The site on the DNA-directed RNA polymerase sigma-70 factor of Planctobacterium marinum posed a mixed chemical problem. Its helices and loops presented leucine, isoleucine, valine and methionine side chains, which shed water readily, alongside arginines, lysines and glutamates, which are costly to bury without a partner. An 87-residue helical minibinder had to accommodate both. Nothing was tested at the bench, and all structures and outcomes described here were computed.

Target sequence (possibly one domain of the protein): MNYSADELKRILVDELPRVRRFAYSLTGNKADADDLVQNLVLKLLQKGLSKEVSVVPWILRVCKNIWLDEIRSRDVRVKAVIENKIPGMERDFTEGEQENRYTLDQVLAVLDEMSDEQRMIISLVIIEGFSYAEAADVLEVPQGAVMSRLSRARKKMLELIESKV

Starting binder: DDDDDDDDDDEEEFEQAVLEIAHKFNRELVEEFPDAEDELLVVVQILMAIAVVIILEEVGGKITAEEAEEILEGQLKAAKGILRRAR

This is the structural model for those sequences.
């Protein structure tokens, strides 16, 4: 049994800010995040959403899968462009925010140097507050893999932070 | 037959306490600043995650969960300050 089209639209409106932030944390830039969210919304409206699933974890699982498919397509193309760095996340701040720009640059550098998998696990567990079981469901891995991936992601994040100090 | 369990249990309990505090504070940021730009909110959330990582990887059980909460609460105040200035 699925939500009606009107119910699904209301769910999407309510959850969209959270989904956009997750997409941004995965993709590392606004343009890719916007495209990812658009593709997600279209897929959910076409496919529907079962009333028997946990709504947010399922939406984020679909979001993650769309992004992983996009990365695989880029891997085929990127073999020719591996030397180019991915366009950085750059933020425009108003005047008087120069201090925040330096802190922002450090945070963006850490995020940019982490792998997609490391960003996903940090986002799900530390930021979004998913239990290890919920994160395992989104990532489609055993719960033990979540614990080991989180441990590696934390150590990588600490390593990157220490290299920037 | 169970001499190896005690230290691991304490470390896991501390880690879960720290994560629960971080989850609570990250939820508070989203609820208080529903109109914040996605990019800026993600940045302050990553700053919270960095504080969590430092607590878990460098400090560990050398402090209590209450002391970890005080550290994270300071980070929460700083994050709110950043978000308020951007309004």
């Amino acid at each position: 049994m699925n939500y009606s089209a009107d119910e699904l639209k209301r769910i999407l409106v309510d959850e969209l800010p959270r989904v956009r932030r997750f997409a941004y944390s995965l993709t590392g830039n606004k343009a890719d995040a916007d495209d990812l969210v658009q593709n997600l919304v279209l897929k959910l409206l076409q496919k529907g959403l079962s009333k028997e699933v946990s709504v947010v974890p399922w939406i984020l699982r679909v979001c993650k899968n769309i992004w992983l498919d996009e990365i695989r397509s880029r891997d085929v193309r990127v073999k020719a462009v591996i030397e180019n760095k991915i366009p950085g996340m750059e933020r425009d701040f108003t005047e008087g925010e120069q201090e925040n720009r330096y802190t922002l640059d450090q945070v963006l550098a850490v995020l940019d140097e982490m792998s997609d998998e490391q960003r996903m696990i940090i986002s799900l567990v530390i930021i979004e507050g998913f239990s290890y079981a919920e994160a395992a469901d989104v990532l489609e891995v055993p719960q033990g893999a979540v614990m080991s991936r989180l441990s590696r992601a934390r150590k990588k994040m600490l390593e990157l932070i220490e290299s920037k100090v | 037959d169970d001499d190896d369990d005690d230290d691991d249990d304490d470390e896991e309990e501390f880690e879960q306490a720290v994560l629960e505090i971080a989850h609570k504070f990250n939820r508070e940021l989203v609820e208080e600043f529903p109109d914040a730009e996605d990019e800026l909110l993600v940045v302050v959330q990553i700053l919270m995650a960095i504080a969590v990582v430092i607590i878990l990887e460098e400090v560990g059980g050398k402090i209590t969960a209450e002391e970890a909460e005080e550290i994270l609460e300071g980070q929460l105040k700083a994050a709110k300050g950043i978000l308020r200035r951007a309004r």

The starting binder laid its second helix across the site, with its first helix alongside. It served as the initial reference. Each variant was made from the current reference and compared with it, and all replacements were in the binder.

N26→A was strongly disfavored by the calculation. The asparagine, on the first helix, had hydrogen-bonded to the backbone of target I126, which a methyl side chain cannot do. The variant gave no reliable docked structure, so a role for that bond in positioning the binder could only be inferred.

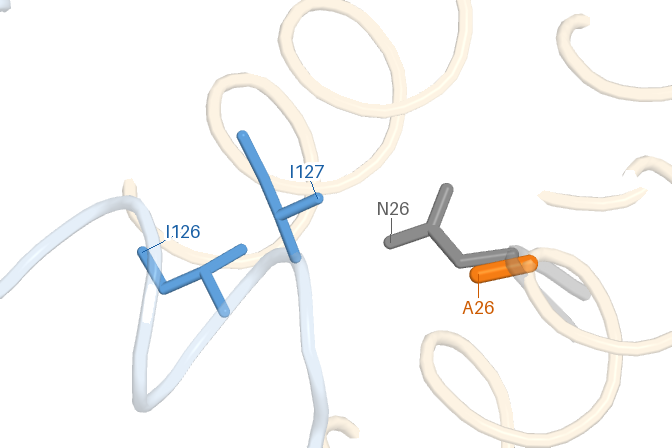
N26→A near target I126 and I127, with the variant laid onto the earlier pose, the old side chain gray, the new one orange and target residues blue. Each close-up shows one of several predicted models, with close polar atoms joined by dashes; the text follows the consensus of the predictions, so the two can differ.

L41→I/A49→S scored above the starting binder and became the reference. On the second helix, isoleucine lay against target R21 as leucine had. The alanine had rested on target I126, whereas serine only grazed I122, I126, I127 and M157, and binder I46 lost contact with target I127. These contacts did not explain the gain, and neither replacement could be credited separately.

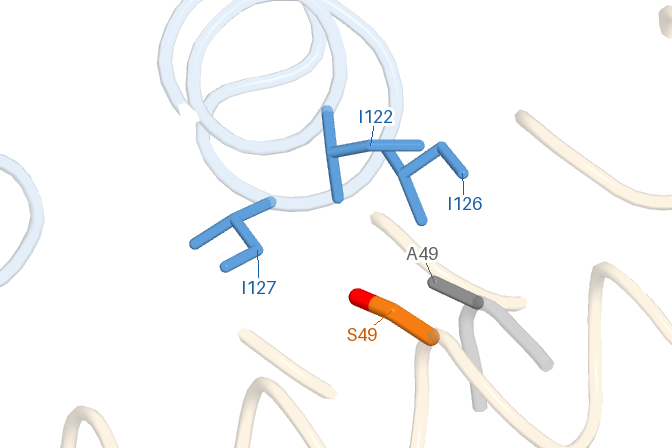
A49→S beside target I122, I126 and I127.

With N26→F/V53→F, the modelled interface deteriorated. F26 exchanged the backbone hydrogen bond for nonpolar contact with target I126 and I127. F53 kept the valine's partners, target R154, M157 and L158, and also reached I122 and I126. Binder L19 and V52 both came away from target I126, suggesting that the rings displaced existing packing.

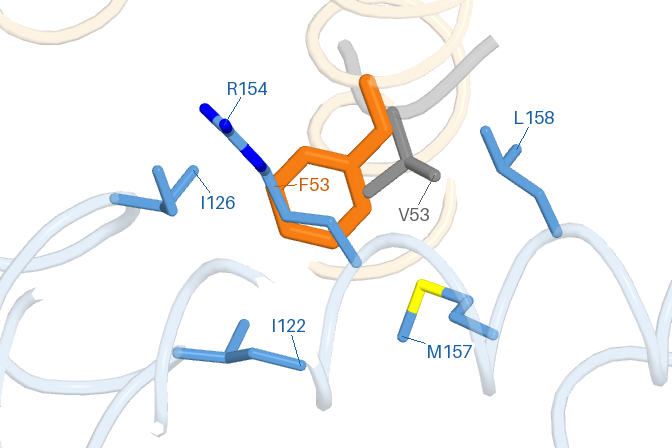
V53→F among target I122, I126, R154, M157 and L158.

I50→M was predicted to bind more tightly and was carried forward. In the middle of the second helix, methionine met the same target residues as isoleucine: Y102, M157 and I161. Elsewhere, binder I54 gained contact with target I161, and binder E39 formed a salt bridge with target K30. The flexible, unbranched side chain probably fitted this hydrophobic patch more easily and let its neighbors settle.

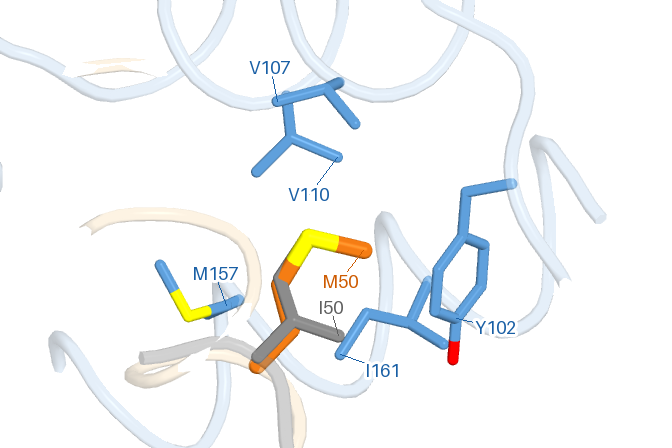
I50→M with target Y102, V107, V110, M157 and I161.

V43→P/S49→A/R85→A scored far below the reference. Proline kept the valine's contacts with target L104 and V107 and added L108, but lost M89 and F93. A49 lay against target I126 and I127. On the third helix, A85 gave up the arginine's hydrogen bond to the backbone of target D92, and the binder as a whole shifted. Proline lacks the amide hydrogen that a helix needs, making it a plausible, though unisolated, cause.

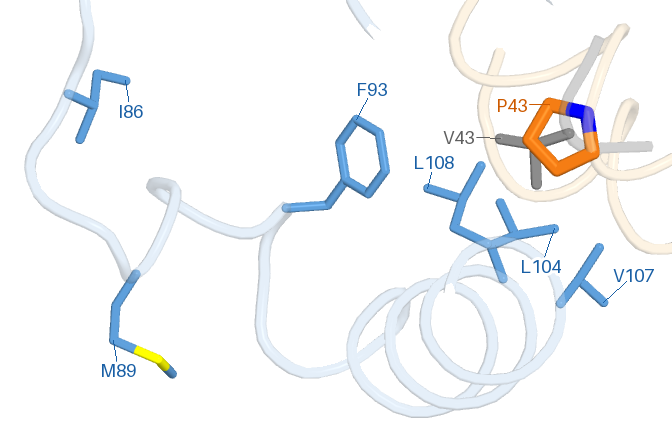
V43→P near target I86, M89, F93, L104, V107 and L108.

The calculation disfavored E39→V/E58→M. Near the start of the second helix, the glutamate had touched target Y24, K30 and I86 and paired with the charge of K30, whereas valine reached only Y24. At the other end, methionine kept contact with target L158 and removed a negative charge close to target E162. Any relief of repulsion was apparently too small to offset the losses.

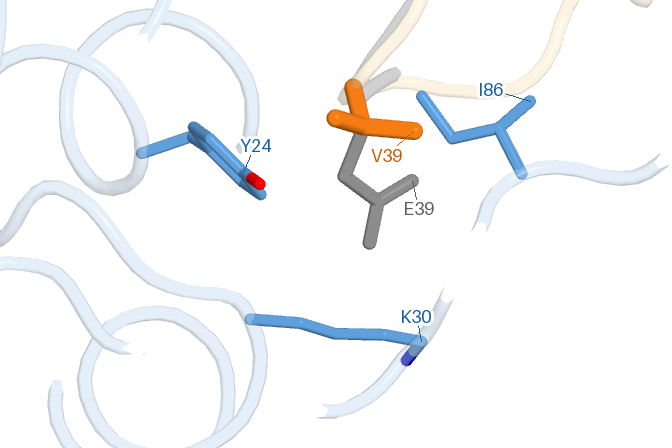
E39→V beside target Y24, K30 and I86.

E15→Q/L47→S scored about level with the reference and was not retained. Glutamine, on the first helix, kept the hydrogen bond to target Y132 and replaced the salt bridge to R154 with a neutral hydrogen bond. L47 had packed against target F93, N100, Y102 and V107, while serine merely brushed the last two. Binder M50 gained target V110. Either the charge and the leucine contributed little, or opposing effects cancelled.

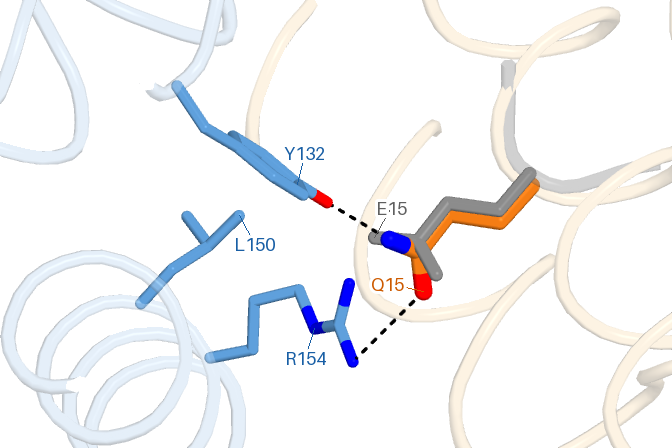
E15→Q near target Y132, L150 and R154.

E39→Y/I82→V was predicted to bind worse. Tyrosine retained target I86 but lost Y24 and K30, including the salt bridge. On the third helix, the shorter valine scarcely reached target F93, on which isoleucine had rested, and binder D38 no longer packed against target R20. Both replacements thinned the interface, so either could have been responsible.

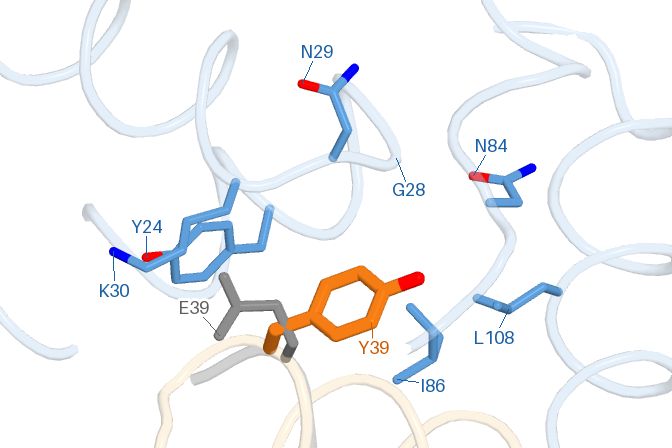
E39→Y with target Y24, G28, N29, K30, N84, I86 and L108.

For Q16→E/V43→I/S49→L, the modelled interface deteriorated sharply. Q16 had only skimmed target Y132, and glutamate found no lasting partner. I43 kept target M89 and L104 and gained L108, but lost F93 and V107. L49 extended to target I122 and I126 as well as M157, while binder M50 lost M157. Added bulk on this face of the helix may have crowded out established contacts.

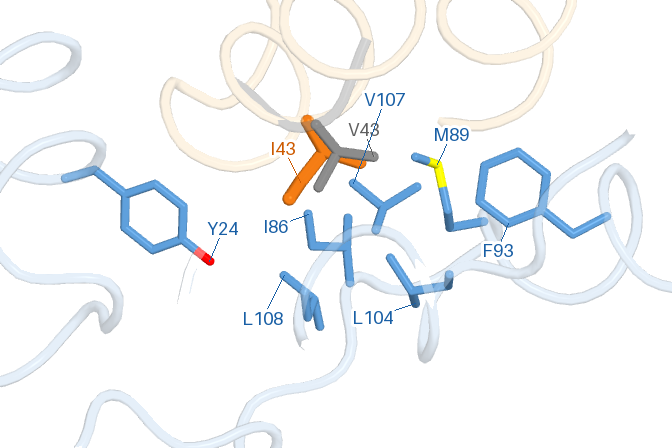
V43→I among target Y24, I86, M89, F93, L104, V107 and L108.

I41→E was predicted to bind much more weakly. Glutamate still lay against target R21 but formed no salt bridge with it. Binder E39 lost its bridge to target K30, and binder V43 left target F93. Since leucine and isoleucine had both been accommodated here, the position probably suited hydrocarbon against the arginine's aliphatic stem, where a carboxylate would lose water without compensation.

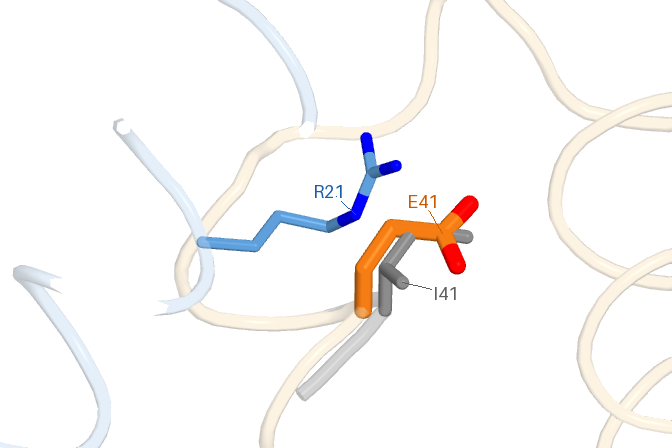
I41→E beside target R21.

Q45→M left the predicted binding essentially unchanged, and the reference was kept. Methionine preserved the glutamine's contact with target I127 and added R21, while binder D38 lost R21. The hydrogen bond from binder N26 moved from the backbone of target I126 to that of I127. The bridge between binder E39 and target K30 also disappeared, suggesting that its loss alone need not be costly.

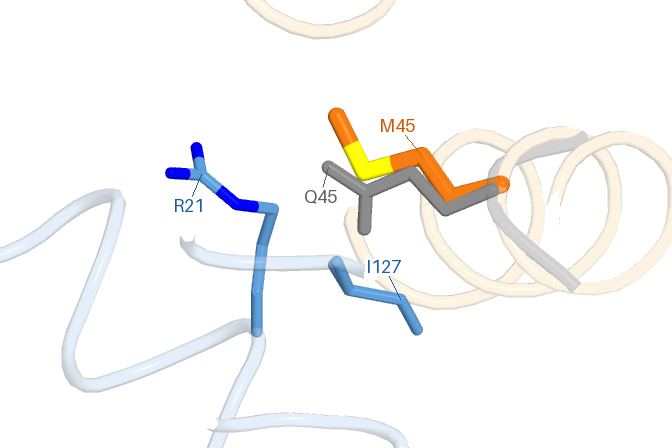
Q45→M with target R21 and I127.

H23→S/L47→I/E58→V scored below the reference. The histidine, on the first helix, had hydrogen-bonded to the backbone of target E128 and packed against E128 and G129, whereas serine made only glancing contact with this segment. I47 kept the leucine's partners except target N100, and V58 stayed on target L158. Shortening residue 23 was the most evident loss, although it was not tested alone.

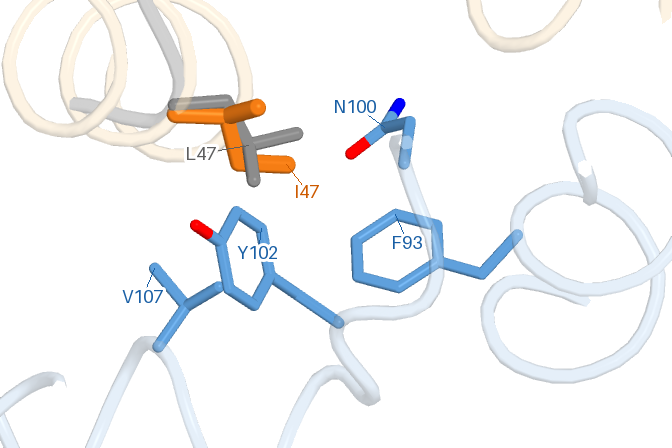
L47→I near target F93, N100, Y102 and V107.

E15→L/L47→S/S49→A was favored by the calculation and became the reference. L15 gave up the polar bonds to target Y132 and R154, and S47 gave up most of the leucine's packing. A49 lightly touched target I122, I126 and M157. Elsewhere, binder E12 gained a hydrogen bond to target Y132, binder I46 regained target I127, and binder H23 switched its backbone partner from target E128 to V125. Because the replaced side chains made little contact themselves, the benefit probably came from better seating of their neighbors, with no single replacement demonstrably responsible.

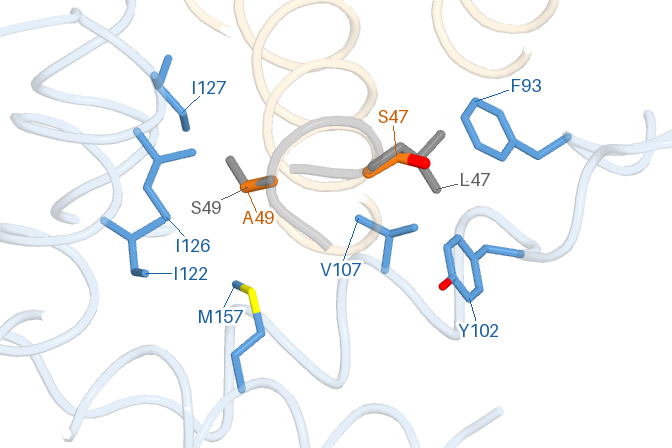
L47→S and S49→A with target F93, Y102, V107, I122, I126, I127 and M157.

E12→A/S47→L/E58→T was predicted to bind worse. Alanine removed the hydrogen bond to target Y132, and binder Q16 lost its own bond to that tyrosine. Leucine recovered target F93, N100, Y102 and V107, but binder I46 again left target I127. Threonine maintained contact with target L158. Restored packing at position 47 thus did not make up for the accompanying changes.

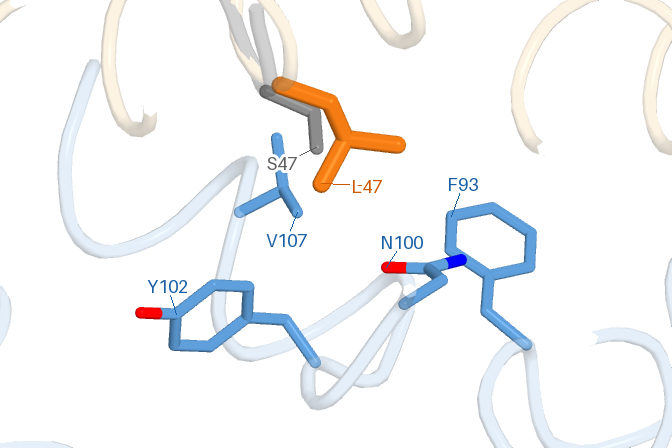
S47→L beside target F93, N100, Y102 and V107.

The calculation strongly disfavored L15→M/V30→F. Methionine, like leucine, hardly touched target Y132 and R154. On the first helix, F30 kept the valine's contact with target R21 and added P17. The ring may have been too large for this edge of the site, but the contacts did not account for so large a decline.

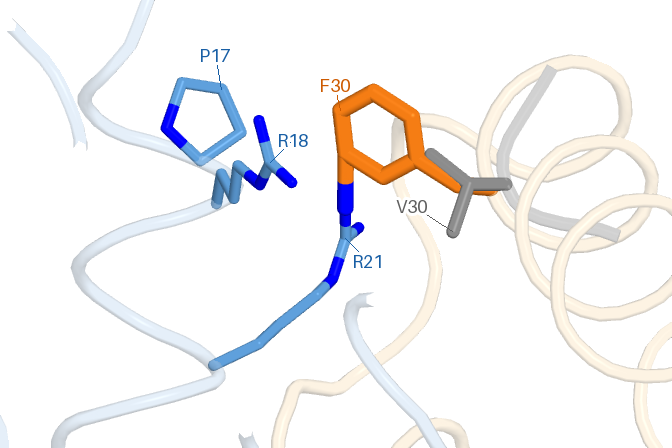
V30→F near target P17, R18 and R21.

L15→R/E39→R/I82→V fell far below the reference in score. No dependable binding arrangement emerged, so new contacts could not be assigned. In the reference, position 15 had been near target R154, position 39 against Y24 and K30, and position 82 against F93. Repulsion between the introduced arginines and those basic target residues was a reasonable inference.

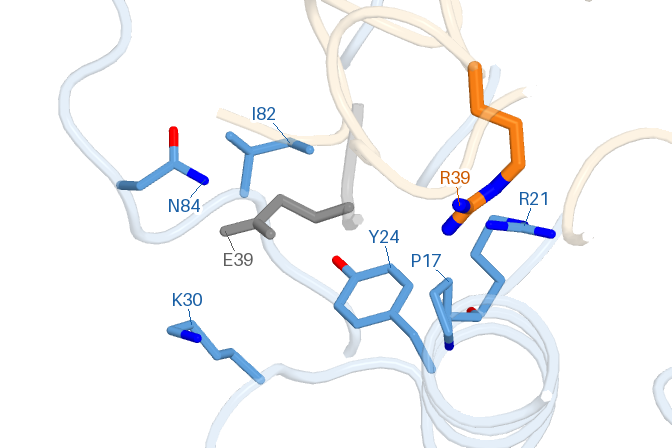
E39→R with target P17, R21, Y24, K30, I82 and N84, the variant laid onto the earlier pose.

With L40→W/V52→Y/V53→N, the binder was predicted to bind far more weakly. Tryptophan kept target M89 but traded I86 for I82 and L104, while binder V43 lost L104. Tyrosine stayed on target I126. Asparagine hydrogen-bonded to the backbone of target R154 but lost L158, and binder E12 and Q16 both released target Y132. Crowding by the rings and a polar amide on a hydrophobic surface may each have contributed.

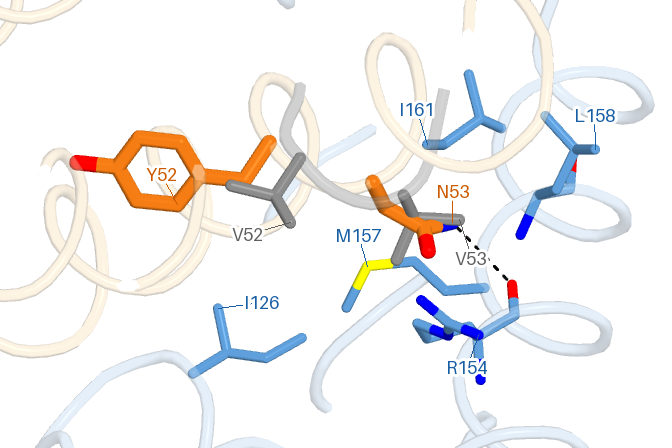
V53→N and V52→Y with target I126, R154, M157, L158 and I161.

The best design overall was the reference established by E15→L/L47→S/S49→A. It differed from the start by E15→L/L41→I/L47→S/I50→M, position 49 having returned to alanine. It scored far above the starting binder, and its interface was modelled with confidence.

Final binder: DDDDDDDDDDEEEFLQAVLEIAHKFNRELVEEFPDAEDELIVVVQISMAMAVVIILEEVGGKITAEEAEEILEGQLKAAKGILRRAR

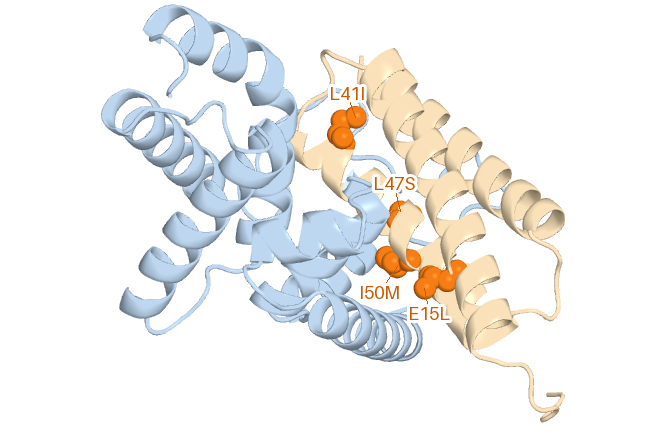
The final complex, with the target pale blue, the binder pale orange and side chains that differ from the start shown as orange spheres.

For this target, the predictions favored a helix carrying moderately sized hydrophobic side chains. Binder V42 met target R21, Y24 and S25, binder V43 and I46 covered the surface around target V107, and binder V52 and V53 lay against target I126 and the M157 region, respectively. Single replacements supported methionine at 50, facing target M157 and I161, and an aliphatic residue at 41, against target R21. Position 45 accepted glutamine or methionine, and small residues sufficed at 47 and 49.

Around this core, the favored design kept polar partners: binder E12 and Q16 for target Y132, H23 for the backbone of target V125, and D38, E57 and R85 for target R20, R154 and E97, respectively. Binder N26 appeared worth keeping, although its hydrogen bond was not evident in the final model. No variant that replaced binder E39 or E58 was favored, despite the like charge near the latter, but neither was changed alone.

The predictions argued most directly against alanine at 26 and glutamate at 41. Combined replacements also cautioned against proline in the second helix, aromatic bulk at 30, 40, 52 or 53, and arginine facing the target's basic residues.